Biochemist: The target is a YbhB/YbcL family Raf kinase inhibitor-like protein from Agromyces: MLDVDPYAALQGFAPLPSFEVTSDDFADGGEIPLRNRASGCGGDELSPQLAWSGFPPETRGFIVTCLDPDAPTGAGWWHWAVNGLGMATELPAGAGAYGGEALPEGAFMVCNEDREPAYAGPNPPDGTGVHRYVFVVTALDEERLHTKADQTPSALAFQAYFHGIARGVLVGTVTAG

The starting design is a 63-residue minibinder: SLSKEEAFLIVVAQWAIEAIAQGLDPEYFRESIRRFKERYFRTHGLPPNPEVDRKLEAILAGV

In silico complex, binder last:
Amino acid sequence: MLDVDPYAALQGFAPLPSFEVTSDDFADGGEIPLRNRASGCGGDELSPQLAWSGFPPETRGFIVTCLDPDAPTGAGWWHWAVNGLGMATELPAGAGAYGGEALPEGAFMVCNEDREPAYAGPNPPDGTGVHRYVFVVTALDEERLHTKADQTPSALAFQAYFHGIARGVLVGTVTAG
Amino acid sequence: SLSKEEAFLIVVAQWAIEAIAQGLDPEYFRESIRRFKERYFRTHGLPPNPEVDRKLEAILAGV
């Protein structure tokens, strides 16, 4: 695990109110179960169930992202990016299946690091220690961000900096050696 | 080191470049920046700043 927490740093630079994000699949700070992990490590590639509450009443929409800041890339690794959720307050397990057909109407995924519109399950390289998988729900002052599916999760996150009015964080972990 | 005002102007200038590249409606962009500026200044406890306002207008005029 790297010494840097990029969302703690972001909160210091650009503070926002927080709200609750929970999962049926793991507790905050808990280990991500195998079913949510990559098929390459024996997992099911199933995106976790997420639910959120306590966001500001002026909220007009949400996005969901998942970043591994501990990936040995210098810039982390994006595992999930969802735009166009509108006022949905829950995603069922498996909502991140390839193509986005399991998402609420109007929602779509921005392509992940493999250039696929999908949730990518954790499979961190052996010997890299503890990896954080930071699921973030950003409450927005508008229904959706202008980031398109063929752009990047970083482009989506940059739009969320301008339109985000609150942030909910849920962290899962995977230890790799 | 960058002041909070300088950081605000840099981020807005970068946002303007992206807005132009994506063909966003200029009026939508101006309204988005107005909301962002209000939140940013409130969040950081910044007083009104005519220098920031002047530089912001220069950025907005390019969109």
């Amino acid at each position: 695990m790297l010494d840097v927490d990029p969302y703690a740093a972001l909160q210091g630079f650009a503070p926002l109110p927080s709200f609750e994000v929970t999962s049926d699949d793991f507790a905050d700070g808990g280990e991500i179960p195998l079913r949510n992990r990559a098929s390459g490590c024996g997992g099911d590639e199933l995106s976790p169930q997420l639910a959120w509450s306590g966001f500001p009443p002026e909220t007009r929409g949400f996005i969901v992202t998942c970043l591994d800041p501990d990936a040995p890339t210098g810039a982390g690794w994006w595992h999930w990016a969802v735009n166009g959720l509108g006022m949905a307050t829950e995603l069922p397990a498996g909502a991140g299946a390839y193509g986005g057909e399991a998402l609420p109407e109007g929602a779509f995924m921005v392509c992940n690091e493999d250039r696929e519109p999908a949730y990518a399950g954790p499979n961190p390289p052996d010997g890299t220690g503890v990896h954080r998988y930071v699921f973030v729900v950003t409450a927005l002052d508008e229904e959706r961000l202008h980031t398109k599916a063929d752009q990047t999760p970083s482009a989506l996150a940059f739009q969320a900096y301008f339109h985000g009015i609150a942030r909910g964080v849920l962290v899962g972990t995977v230890t790799a050696g | 080191s960058l002041s909070k005002e300088e950081a605000f102007l840099i981020v807005v200038a970068q946002w303007a470049i992206e807005a132009i590249a994506q063909g966003l409606d200029p009026e939508y962009f101006r309204e988005s920046i107005r909301r962002f500026k209000e939140r940013y200044f409130r969040t950081h406890g910044l007083p009104p700043n005519p220098e920031v306002d002047r530089k912001l207008e220069a950025i907005l005029a390019g969109v």

Where do they meet?

Structural biologist: The binder's first two helices cover the target's helical Tyr161 and Phe162, reaching its acidic loop residues Asp141 and Glu142. Every structure and binding effect here is computed, not measured.

Biochemist: Binder Arg39 forms a salt bridge with target Asp141 and hydrogen bonds to the backbone of target Phe162 and Gly164. Binder Thr43 rests on target Pro15. Before I order R39E with T43S, do they hurt binding?

Structural biologist: Yes, predicted binding suffers, and no reliable pose emerges. Glutamate probably repels Asp141, though the smaller serine could contribute.

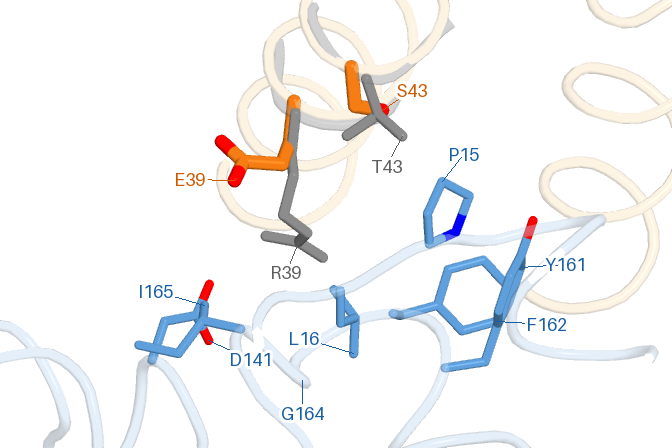
R39E and T43S on the earlier pose near target Asp141 and Pro15, with old side chains gray, new ones orange and target residues blue. The close-ups each come from a single predicted structure, whose polar contacts are dashed; the description keeps to bonds found in a majority of the models.

Biochemist: Do K4N, F36Y and R39T make a weaker binder? Besides Arg39, they replace Lys4, which has no lasting contact, and Phe36, which lies against target Tyr161 and Phe162.

Structural biologist: Yes, weaker in the prediction, with no settled placement. Threonine lacks arginine's reach and charge, a plausible cause.

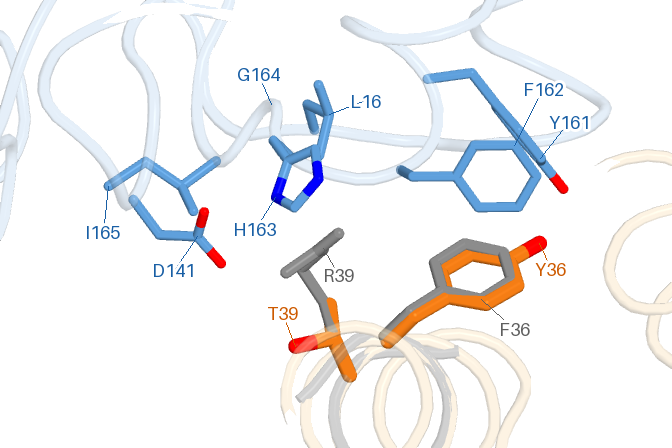
R39T and F36Y on the earlier pose near target Asp141, Tyr161 and Phe162.

Biochemist: Characterise L24F, S32L and R39F. Binder Leu24 touches target His146, and binder Ser32 grazes target His163.

Structural biologist: Impaired predicted binding, with an uncertain pose. Phenylalanine cannot supply Arg39's polar bonds, and the other replacements add bulk that may not fit.

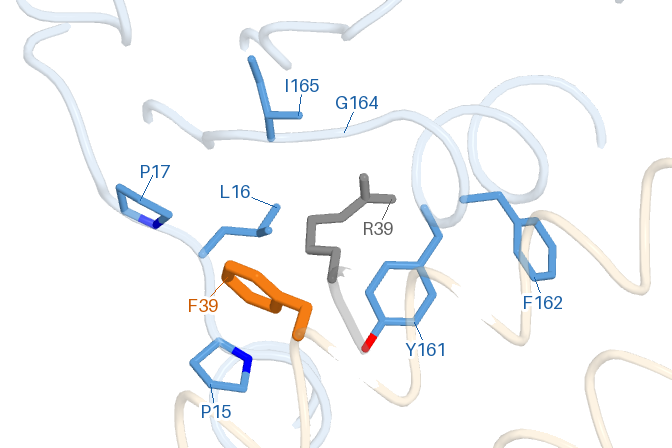
R39F near target Tyr161, Phe162 and Ile165.

Biochemist: Binder Val11, like Phe36, contacts target Tyr161 and Phe162. Which way does affinity move with V11I and F36Y?

Structural biologist: Downward, as modelled, without a dependable pose. An extra carbon or hydroxyl may crowd this aromatic patch.

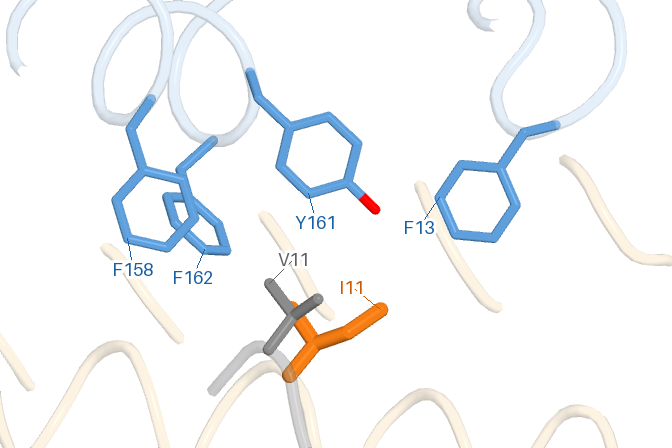
V11I near target Phe13, Tyr161 and Phe162.

Biochemist: Binder Glu18 hydrogen bonds to target Gln159. Would you expect E18K, L24S and F36N to help?

Structural biologist: No, they should hinder engagement, and the placement is unresolved. Small polar residues at 24 and 36 probably sacrifice hydrophobic contact, while lysine reverses a charge.

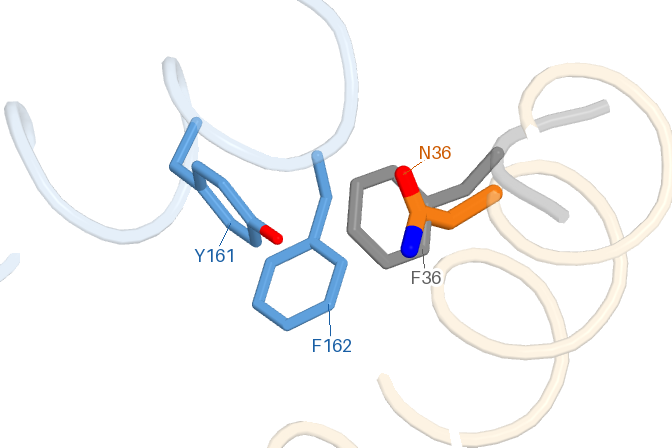
F36N beside target Tyr161 and Phe162.

Biochemist: Binder Ser32 and His44 only brush target His163 and Phe13, respectively. Is S32E with H44N better or worse than the running best?

Structural biologist: Predicted to be worse, with no trustworthy pose. The new glutamate may sit too near the target's acidic loop.

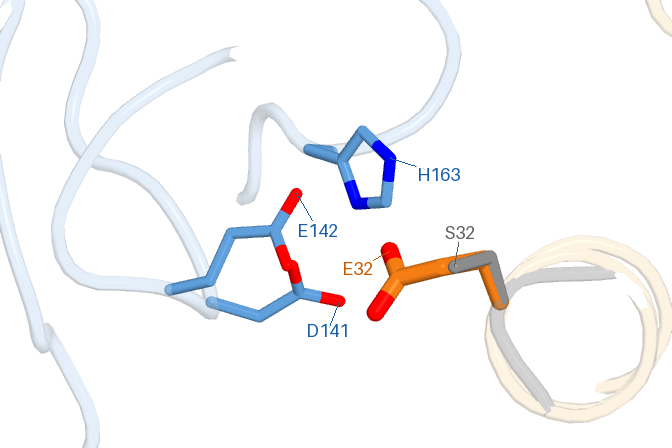
S32E on the earlier pose near target Asp141, Glu142 and His163.

Biochemist: Binder Gln14 grazes target Phe158, and binder Gln22 hydrogen bonds to target Gln151. Before ordering K4V, Q14M and Q22W, should I expect harm?

Structural biologist: No, the prediction is essentially neutral. Val4 has no stable contact, Met14 meets Phe158, Trp22 leans on Gln151, and binder Ser32 gains a hydrogen bond to target His163. New packing may just offset Gln22's lost bond. The starting design remains the running best.

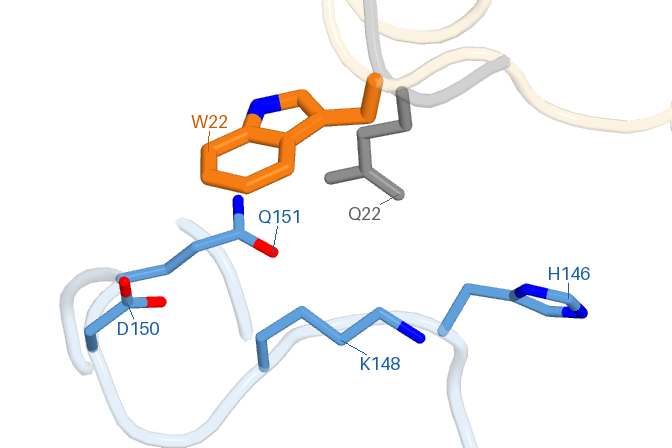
Q22W near target His146 and Gln151.

Biochemist: Binder Arg35 forms salt bridges with target Asp141 and Glu142. Do V11I, R35A and R39V weaken binding?

Structural biologist: Yes, the model indicates a weaker binder and cannot place it firmly. Losing both arginines probably leaves the acidic loop without partners.

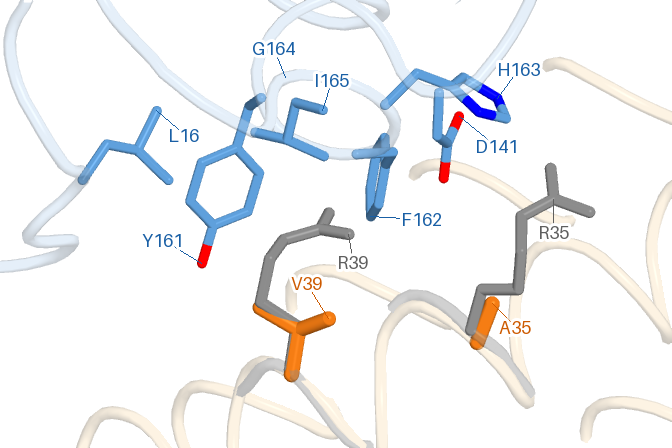
R39V and R35A on the earlier pose near target Asp141 and Phe162.

Biochemist: Characterise I33M, H44Y and L56F. Binder Ile33 and Leu56 have no regular target contact, while His44 skims target Phe13.

Structural biologist: Greatly improved predicted binding, so all three carry forward in the new running best. Met33 reaches target Phe162. Tyr44 hydrogen bonds to target Phe13's backbone and rests on target Pro15. Phe56 makes no steady contact.

The pose also shifts. Binder Val11 moves from Phe162 to Phe13, and binder Trp15 gains target Phe13 and Phe158. Binder Glu18 loses its bond to target Gln159, and binder Leu24 loosens from target His146. Fuller coverage of the aromatic rings probably helps, but no replacement earns the credit alone.

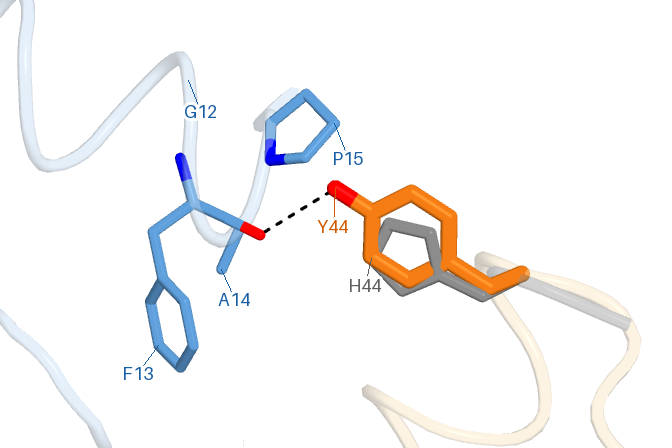
H44Y near target Gly12, Phe13 and Pro15, with the old binder laid onto the new pose.

Biochemist: Binder Met33 contacts target Phe162, and Arg39 now also touches target Ile165. Where does affinity go with M33R and R39P?

Structural biologist: Sharply downward in the prediction, leaving no credible pose. Arginine brings charge to a hydrophobic contact, while proline removes the salt bridge and may distort the helix.

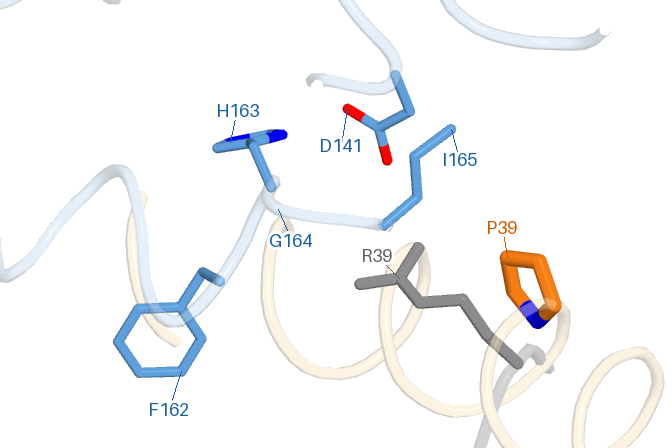
R39P near target Asp141, Phe162 and Ile165.

Biochemist: Binder Ala7 sits against target Phe13, Phe8 grazes it, and Gln14 now has no steady partner. Should A7Q, F8L and Q14E help?

Structural biologist: No, they should hinder engagement severely, and the pose is undetermined. Glutamine may be too large and polar for alanine's place.

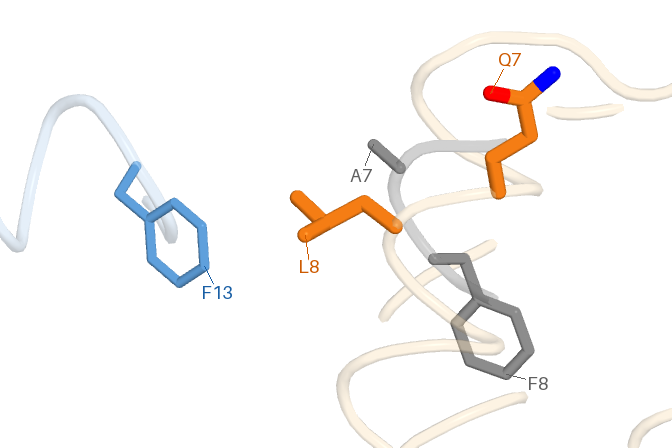
F8L and A7Q beside target Phe13.

Biochemist: Binder Val11 touches target Phe13, Phe36 touches target Phe13, Ala14 and Phe162, and Tyr44 bonds to Phe13's backbone. How do V11I, F36Y and Y44F compare with the running best?

Structural biologist: Far worse, as computed, with no reliable arrangement. V11I with F36Y was already unfavorable, and Y44F removes the hydroxyl that probably makes that bond.

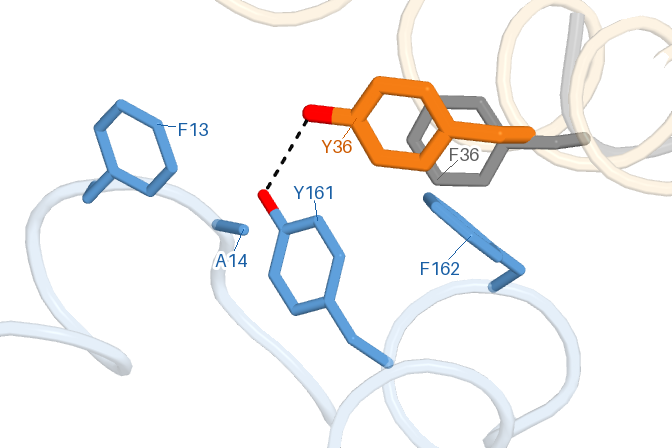
F36Y among target Phe13, Ala14, Tyr161 and Phe162.

Biochemist: Binder Glu18 now lies against target Phe158, Leu24 brushes target His146, Gln159 and Phe162, and Tyr40 contacts target Phe13. Would ordering E18K, L24F and Y40K cost me binding?

Structural biologist: Yes, predicted binding suffers badly, and placement is uncertain. Losing Tyr40's ring against Phe13 is one possible cause.

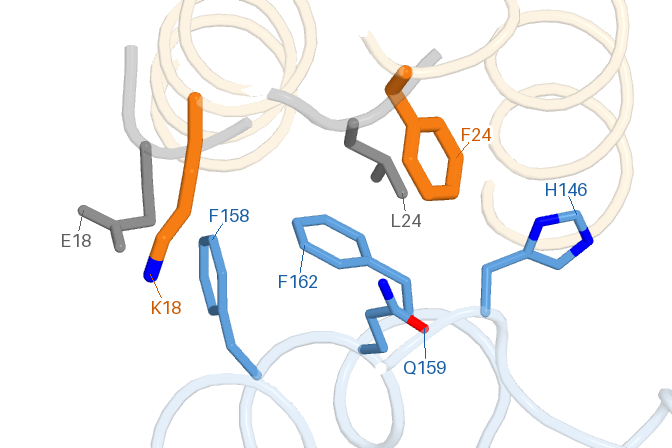
L24F and E18K near target His146, Phe158 and Gln159.

Biochemist: Neither binder Ile20 nor Glu38 holds a target contact. Do I20K and E38K make a weaker binder?

Structural biologist: Stronger, in fact, by prediction, and both join the running best. Neither lysine contacts the target steadily, so contacts don't explain it. Added positive charge might suit this acidic target.

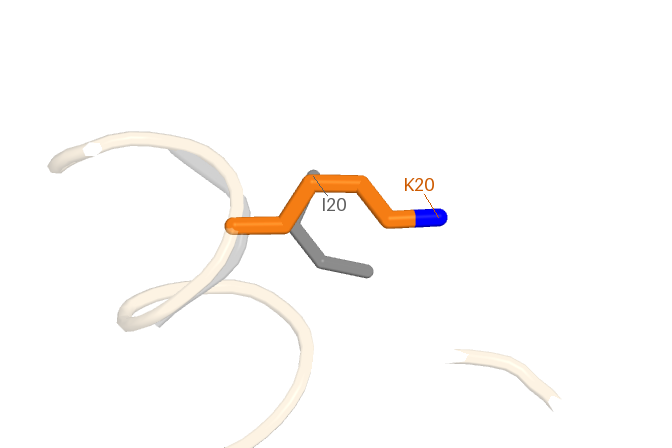
I20K, with no target residue close enough to draw.

Biochemist: Characterise F8M, R39K and Y40H. Binder Phe8 and Tyr40 border target Phe13, and Arg39 still pairs with target Asp141.

Structural biologist: Greatly impaired predicted binding, with no settled pose. Lysine keeps the charge but may miss arginine's backbone bonding. The altered aromatics could matter as much.

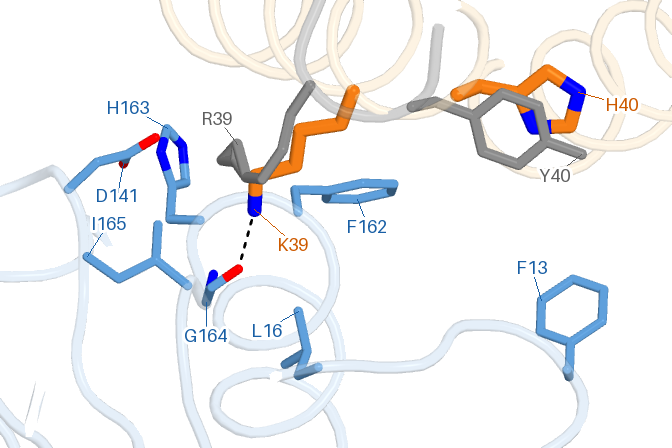
R39K and Y40H near target Asp141, Phe162 and Phe13.

Biochemist: Binder Met33 and Arg39 both still engage target Phe162. Which direction with M33R and R39N?

Structural biologist: Steeply downward, as modelled, again without a dependable pose. Asparagine is short and neutral, so helix distortion by proline need not explain the earlier loss. M33R, common to both designs, is also suspect.

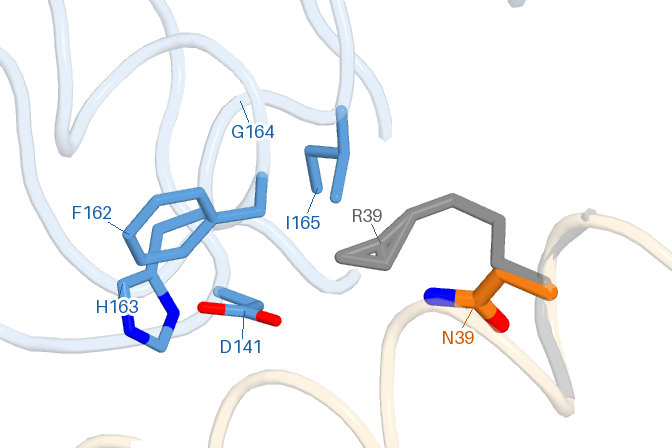
R39N on the earlier pose near target Asp141 and Phe162.

Biochemist: Binder Ala19 touches target Phe158, Ser32 touches target Phe162, and both Ser32 and Arg35 hydrogen bond to target His163. Would A19E, S32Y and R35Q help?

Structural biologist: No, they should hinder engagement greatly, and no convincing pose appears. Larger residues may crowd 19 and 32, while glutamine forfeits Arg35's salt bridges.

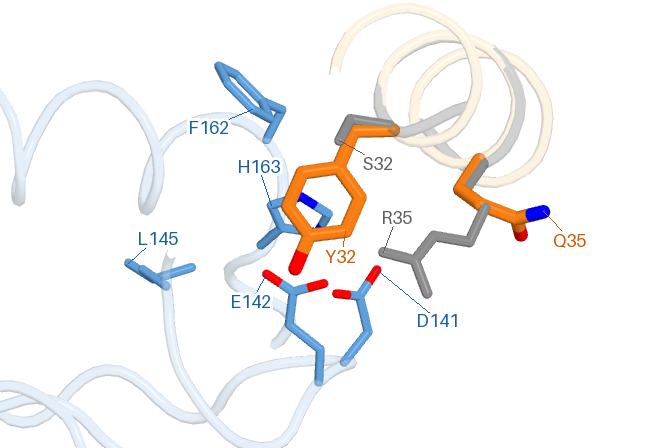
S32Y and R35Q on the earlier pose near target Asp141, Glu142 and His163.

Biochemist: Which design is best overall?

Structural biologist: The one carrying I20K, I33M, E38K, H44Y and L56F, predicted to bind far better than the start, with a confidently modelled interface: SLSKEEAFLIVVAQWAIEAKAQGLDPEYFRESMRRFKKRYFRTYGLPPNPEVDRKFEAILAGV

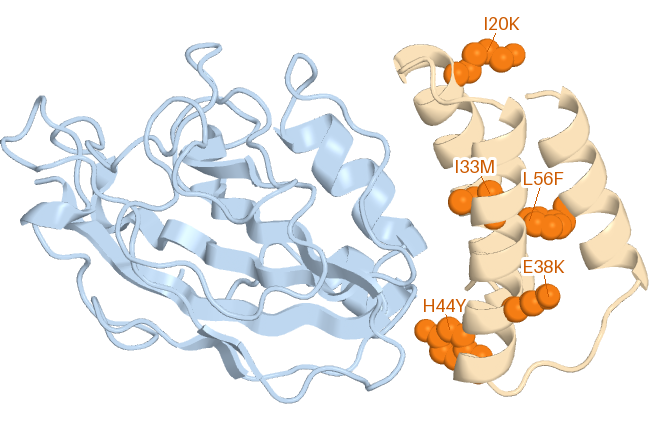
The final complex, target pale blue and binder pale orange, with side chains that differ from the start as orange spheres.

Biochemist: What does this target want?

Structural biologist: The predictions favor hydrophobic cover for target Phe13, Phe158 and Phe162, supplied by binder Val11, Trp15, Phe29, Met33, Phe36 and Tyr40. Binder Tyr44 adds hydrogen bonds to the backbone of target Gly12 and Phe13. Around target Asp141, Glu142 and His163, they favor binder Arg35 and Arg39, with Tyr28 and a small Ser32 as hydrogen-bonding partners.

They disfavor replacing either arginine, enlarging binder positions 7, 11, 19 or 32, and putting polar groups at 33 or 36. Every design combines replacements, so these individual preferences remain inferences.